Substitutions in a minibinder against SpoIIID

The target was the sporulation transcriptional regulator SpoIIID from Bacillota.

Target sequence: MRDYIEERAVEIADYIIENSATVRQTAKQFRISKSTVHKDVTERLLQINPSLAQEARKVLDMNKSERHIRGGMATREKYLHQHLRQM

Starting binder sequence: SVDLEEAAQMLEYLADEVSGDEEVLFLIEDLSDLVDMAEERDPRDLLRQLRRLRRRFERYVRRNGEREPIIIAMVIMPNLREYLEAKANQ

In silico complex, binder last:
């Protein structure tokens, strides 16, 4: 028996794959938390359709690679320096 | 002053780094959700959610100590709180 939450996991994966969507974009599209997107794609979808879960994971990993190519190190240093600032 | 889009991008980057550690991942993502909603949702409700989330971060630190992604997220929280407090007074 498939419940609403399992149907959503399939829809989420289809959206990610079709649109090359990030977790952030997907959460906004479905009006759910990013934690829920992670759980749907990793925990729930693996039980329902492991092949679809793997496809969605590949898209999410590709999006990570694109973010890591640019600029994150300088911003990280900014926030770490703010940790030391209390003046 | 708070740069909400910069904070959102940093949190997204941190979530990528910690994706194999679900406890840390969900802390980061829950904060990222609040940052993403800050301009569009009721600031008093978001302040309530932020207080609850800060307690979750504090519990994590007591059990596990500080880790770099947690440190960065906890720097973002007061900035978000200031933004929401200012918005709630408008």
């Amino acid at each position: 028996m498939r419940d609403y939450i399992e149907e959503r996991a399939v829809e989420i994966a289809d959206y990610i794959i079709e649109n090359s969507a990030t977790v952030r974009q997907t959460a906004k599209q479905f009006r759910i938390s990013k934690s829920t997107v992670h759980k749907d794609v990793t925990e729930r979808l693996l039980q329902i359709n492991p092949s679809l879960a793997q496809e969605a994971r590949k898209v999410l990993d590709m999006n990570k690679s694109e973010r890591h190519i640019r600029g994150g190190m300088a911003t990280r240093e900014k926030y770490l320096h703010q940790h030391l600032r209390q003046m | 002053s708070v740069d909400l889009e910069e904070a959102a991008q940093m949190l997204e980057y941190l979530a990528d780094e910690v994706s194999g550690d679900e406890e840390v991942l969900f802390l980061i993502e829950d904060l990222s959700d609040l940052v993403d909603m800050a301009e569009e949702r009721d600031p008093r409700d978001l302040l309530r959610q932020l207080r609850r989330l800060r307690r979750r971060f504090e519990r994590y630190v007591r059990r596990n100590g500080e880790r770099e992604p947690i440190i960065i997220a906890m720097v973002i929280m007061p900035n978000l709180r200031e933004y929401l407090e200012a918005k709630a007074n408008q």

All structures and effects on binding described here were computed predictions, and none was measured.

The first candidate, P78N, was predicted to improve binding and became the working design. The proline in binder helix 4 had made no steady target contact. Asparagine only grazed target Q86, but neighbouring binder N79 gained a hydrogen bond to target Q82. Proline lacks the backbone NH that a helix needs, so its removal may have let this stretch settle against the target.

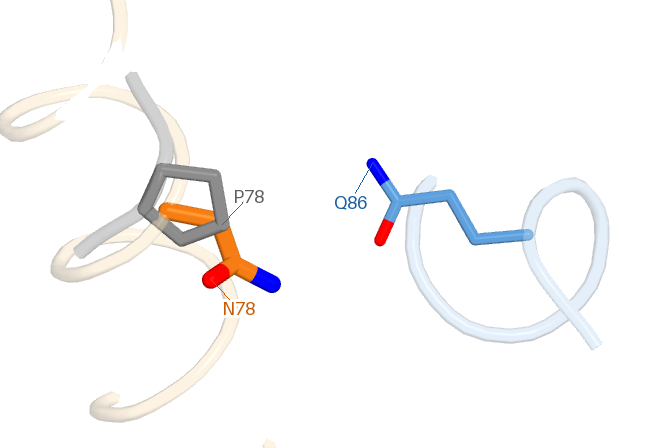
P78N near target Q86, with the old side chain in gray, the new one in orange and target residues in blue. In every panel, a dashed line is a polar contact in that particular model; the text counts only contacts that most of the models share.

With A7Q+S19E, the modelled interaction got stronger, and both substitutions were kept. In binder helix 1, Q7 packed against target Y79, which alanine had hardly reached. In the following loop, E19 replaced serine's hydrogen bond to target K64 with salt bridges to R57 and K64. An acid plausibly suited this basic patch, although the two effects were not separated.

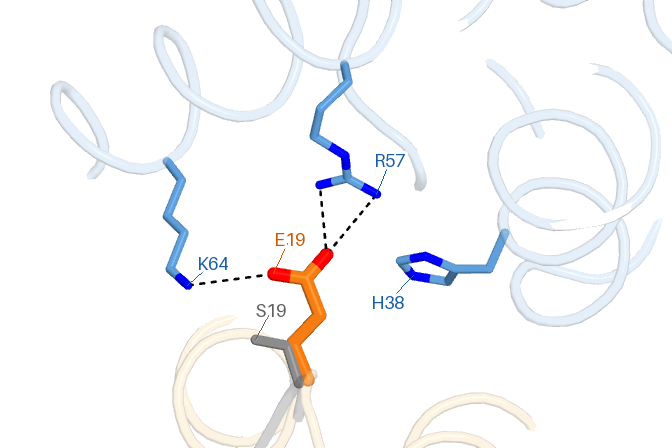
S19E with target H38, R57 and K64.

D3E+D36Q was predicted to bind far worse and was dropped. Binder D3 had no steady target contact, whereas D36 in helix 2 had formed salt bridges with target R24 and K34. The candidate could not be placed on the target with confidence, so its contacts were unknown. Losing the charge at position 36 was the likelier cause, but this was not tested alone.

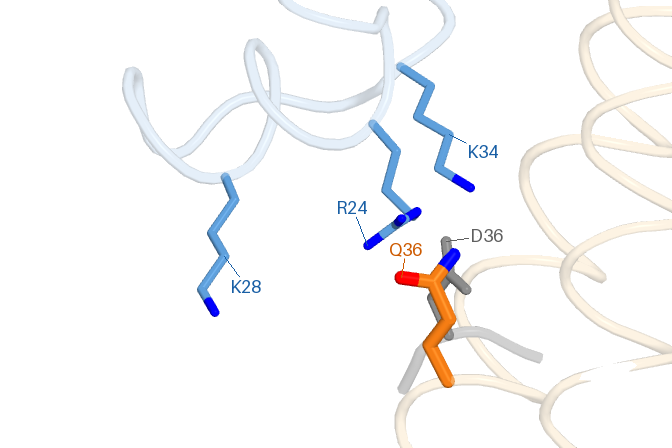
D36Q with target R24, K28 and K34.

D3I was predicted to bind better and joined the working design. Neither side chain made steady contact with the target from this spot in helix 1. Elsewhere, binder D30 regained a hydrogen bond to target S35, and binder E6 stopped packing on target T75. These shifts did not clearly explain the gain.

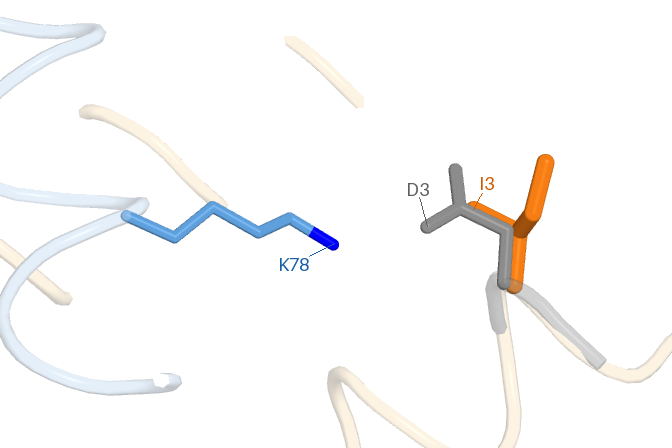
D3I with target K78.

I72E made the modelled interaction much weaker and was discarded. The isoleucine in binder helix 4 had lain against target R76, Y79 and L80. Glutamate formed a salt bridge with R76 and still touched L80, but lost Y79. The new ion pair probably could not repay the cost of putting a charge into a largely nonpolar contact.

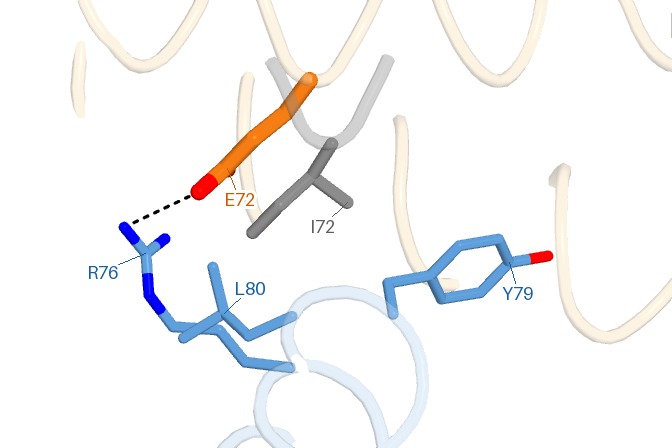
I72E with target R76, Y79 and L80.

E5V+E22L was predicted to impair binding, so the working design stayed as it was. Valine removed the salt bridge from binder E5 to target R24. Leucine relieved the like-charge pairing of binder E22 with target E43 but made little contact of its own. The lost bridge may have outweighed that relief, even though binder E12 picked up a bridge to R24.

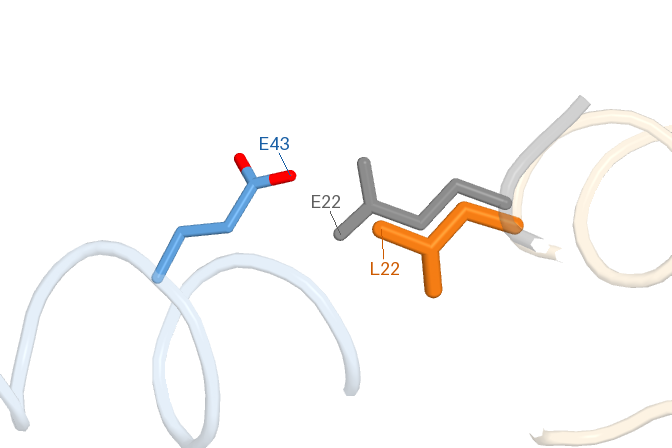
E22L with target E43.

The S32W candidate was predicted to bind much worse and was set aside. Serine in binder helix 2 had both touched and hydrogen-bonded to target K34. Tryptophan packed against target R24 and K34, but the hydrogen bond disappeared, as did the packing of binder E12 on R24. The large ring probably crowded a site better suited to a small polar group.

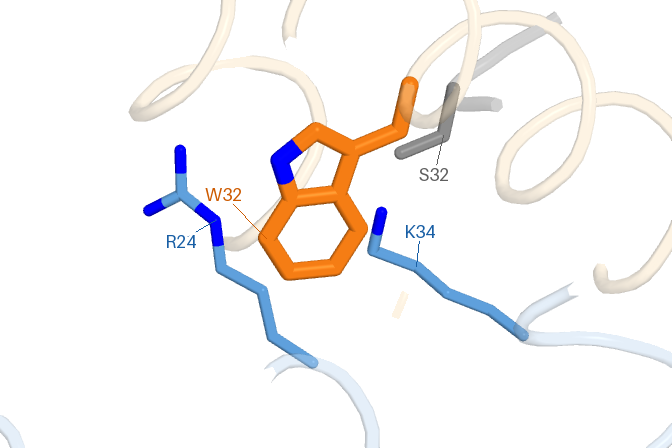
S32W with target R24 and K34.

N79D weakened the modelled interaction and was not kept. Aspartate in binder helix 4 preserved asparagine's hydrogen bond to target Q82, while binder Q7 and Y13 lost their packing on target Y79 and H68, respectively. The local contacts offered no clear explanation, though the added charge may have been unwelcome.

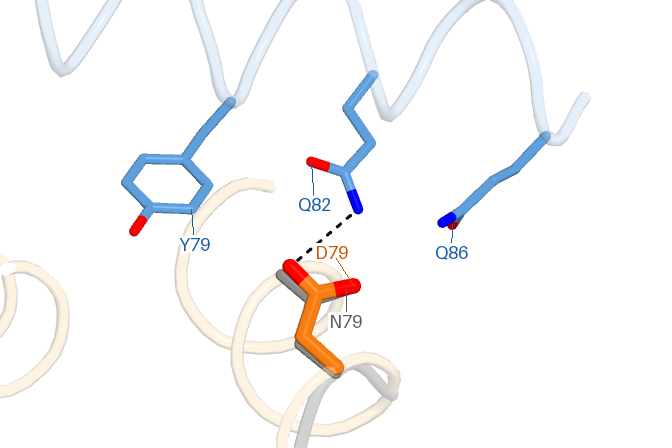
Binder N79D with target Y79, Q82 and Q86.

For E6Y+N79T, the prediction was worse binding, and neither substitution was retained. Binder E6 had formed a salt bridge with target K78 and a hydrogen bond to target Y79. Tyrosine traded these for packing and a hydrogen bond with target T75. Threonine at binder position 79 lost the bond to target Q82, so either change could have been responsible.

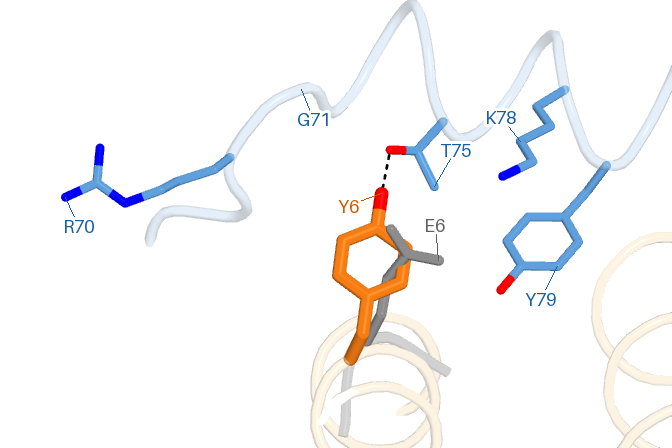
E6Y with target R70, G71, T75, K78 and Y79.

E6Q+E12D was predicted to impair binding severely and was rejected. Neutral Q6 only brushed target K78 and Y79. Further along binder helix 1, the shorter D12 still touched target R67 but lost its salt bridge there and its packing on target R24. The pair suggested that charge, reach or both mattered along this helix.

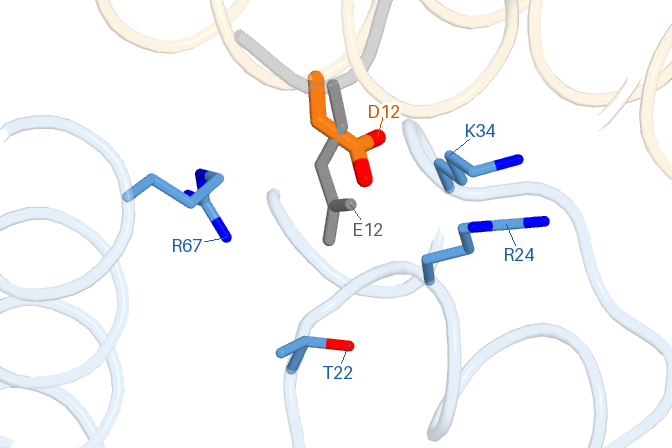
E12D with target T22, R24, K34 and R67.

Y13Q+E29F was predicted to improve binding and became the working design. In binder helix 1, Q13 gave up tyrosine's packing on target H68 and only skimmed target G72. In helix 2, F29 lost glutamate's hydrogen bond to target H38 but kept the packing on K34 and H38 and added V23. Binder E22 and F26 also gained contacts with H38. The ring plausibly fitted this partly nonpolar surface well, although Y13Q may have contributed.

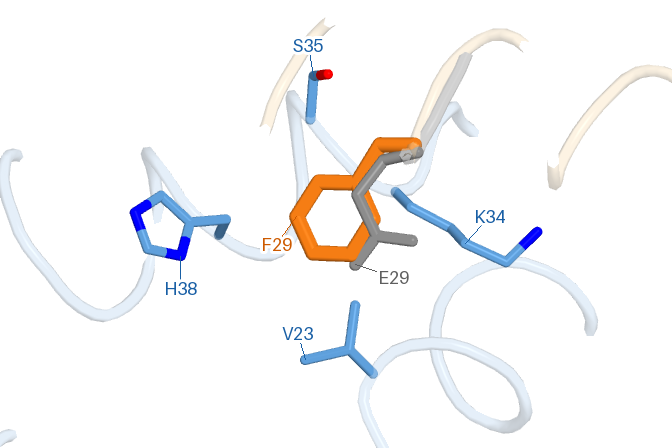
E29F with target V23, K34, S35 and H38.

The modelled interaction got weaker with M10F+E17Y, which was dropped. In binder helix 1, methionine had packed on target Y79, and phenylalanine spread onto G72, T75 and R76 as well. However, Y17 lost glutamate's salt bridge to target R76, and binder E6, Q7 and I72 all lost contacts nearby. The missing bridge, crowding by F10, or both could have accounted for the result.

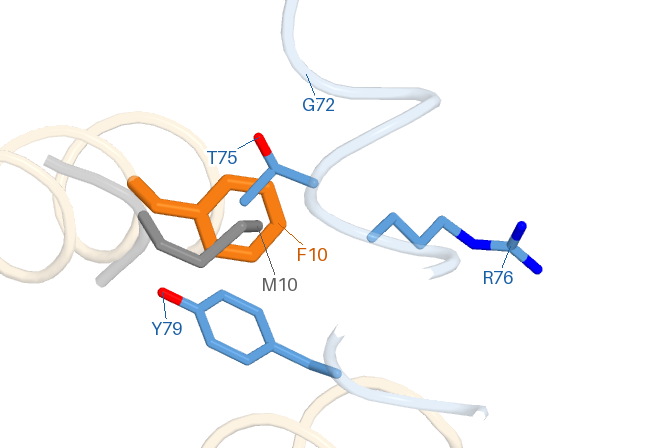
M10F with target G72, T75, R76 and Y79.

Q7A+F29Y left predicted binding about the same, and the working design was unchanged. Binder A7 replaced glutamine's packing on target Y79 with a backbone hydrogen bond, while Y29 covered target V23, K34 and H38 as phenylalanine had. Unless the effects cancelled, either ring served at position 29, and the earlier gain from A7Q+S19E owed more to S19E.

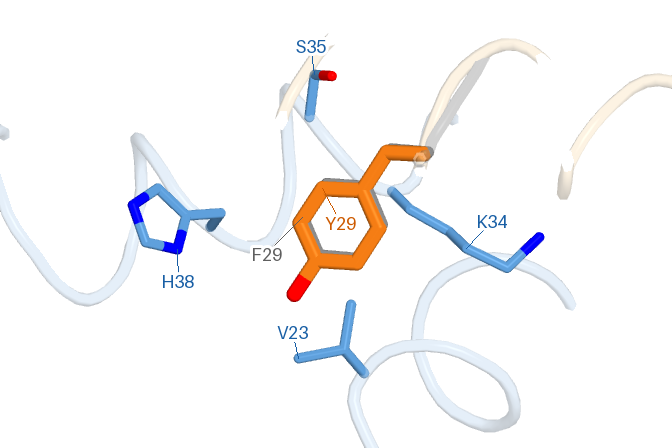
F29Y with target V23, K34, S35 and H38.

F26M was predicted to bind about equally well and was not adopted. Methionine in binder helix 2 kept phenylalanine's packing on target S35 and H38 but no longer reached K39. This position apparently accepted a flexible nonpolar chain in place of a ring.

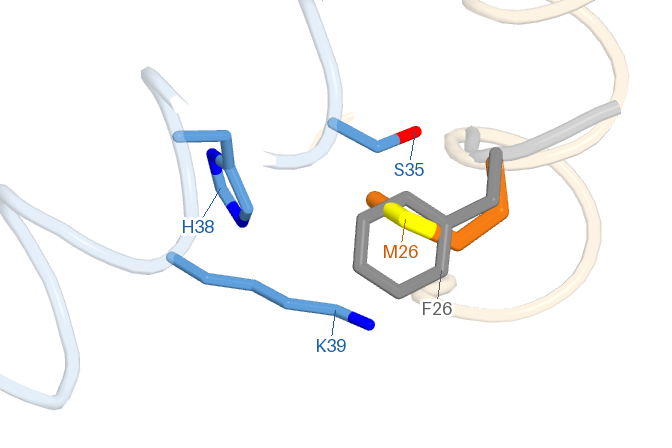
F26M with target S35, H38 and K39.

L34M+N79Q had little effect on the modelled interaction and was not carried forward. Binder position 34, in helix 2, made no steady target contact with either side chain. Binder Q79 maintained the hydrogen bond to target Q82. Together with N79D, this suggested that a neutral amide suited the position better than an acid.

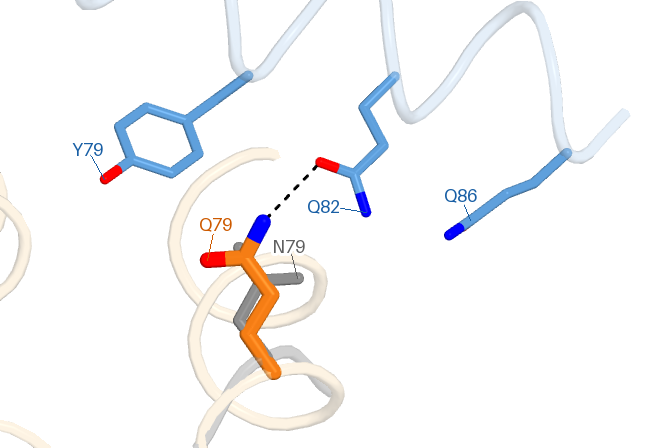
Binder N79Q with target Y79, Q82 and Q86.

E5D+E12R was predicted to bind far worse and was discarded. The shorter binder D5 lost the salt bridge to target R24. Binder R12 replaced a bridge to target R67 with a positive charge close to both R24 and R67, and binder E19 lost its bridge to target R57. Repulsion was a likely cause, though its share could not be separated from that of E5D.

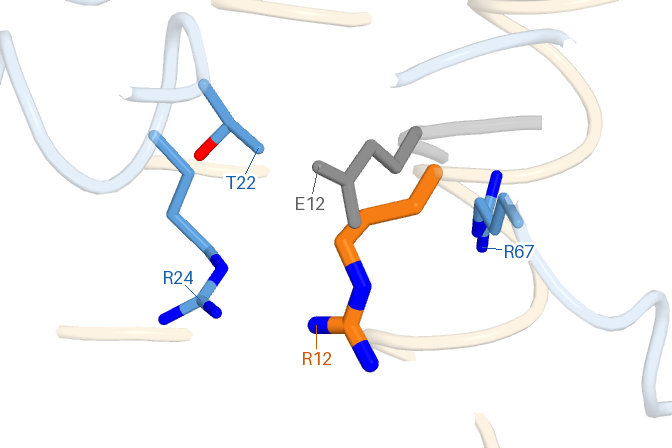
E12R with target T22, R24 and R67.

With I72L, predicted binding was essentially unchanged, and isoleucine was retained. Leucine in binder helix 4 packed on the same target residues, R76, Y79 and L80. Set beside I72E, this suggested that nonpolar character mattered more here than the exact branching of the side chain.

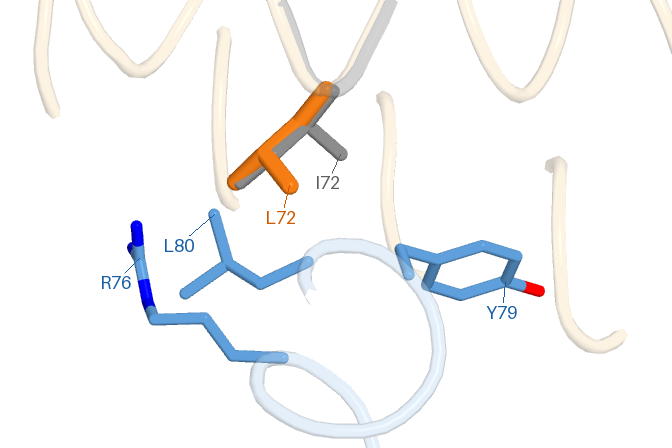
I72L with target R76, Y79 and L80.

The best design overall carried D3I+A7Q+Y13Q+S19E+E29F+P78N. It was predicted to bind far better than the starting design, with a confidently modelled interface.

Final binder sequence: SVILEEQAQMLEQLADEVEGDEEVLFLIFDLSDLVDMAEERDPRDLLRQLRRLRRRFERYVRRNGEREPIIIAMVIMNNLREYLEAKANQ

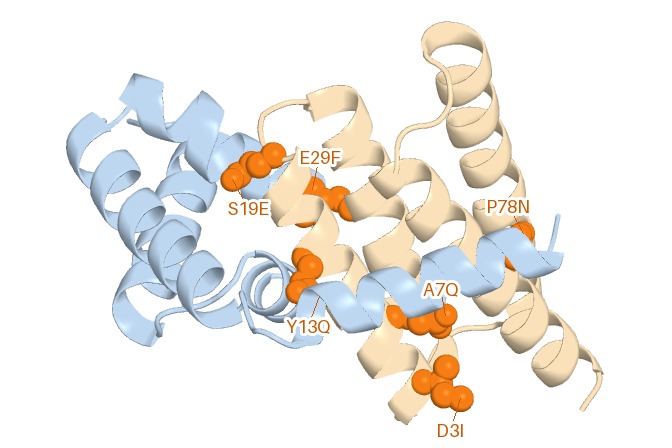
The final complex, with the target in pale blue, the binder in pale orange and side chains that differ from the start as orange spheres.

Against this target, the predictions favored acidic binder residues facing its basic side chains: E5 and D36 at target R24, D33 and D36 at K34, E12 and D16 at R67, E19 at R57 and K64, E17 and E68 at R76, and E6 at K78. Candidates that shortened, neutralized or reversed the acids at binder positions 5, 6, 12, 17 or 36 were all predicted to bind worse, although each carried a second substitution.

The predictions also favored an aromatic ring at binder position 29 against target V23, K34 and H38, phenylalanine or methionine at 26, and isoleucine or leucine at 72 against target R76, Y79 and L80. Among polar positions, they favored a small serine at binder 32, asparagine over proline at 78, and a neutral amide at 79 facing target Q82. Isoleucine was preferred to aspartate at binder position 3, for no clear reason. The main things to avoid, by these predictions, were a bulky ring at 32, an acid at 72 or 79, and probably a positive charge near target R24 and R67.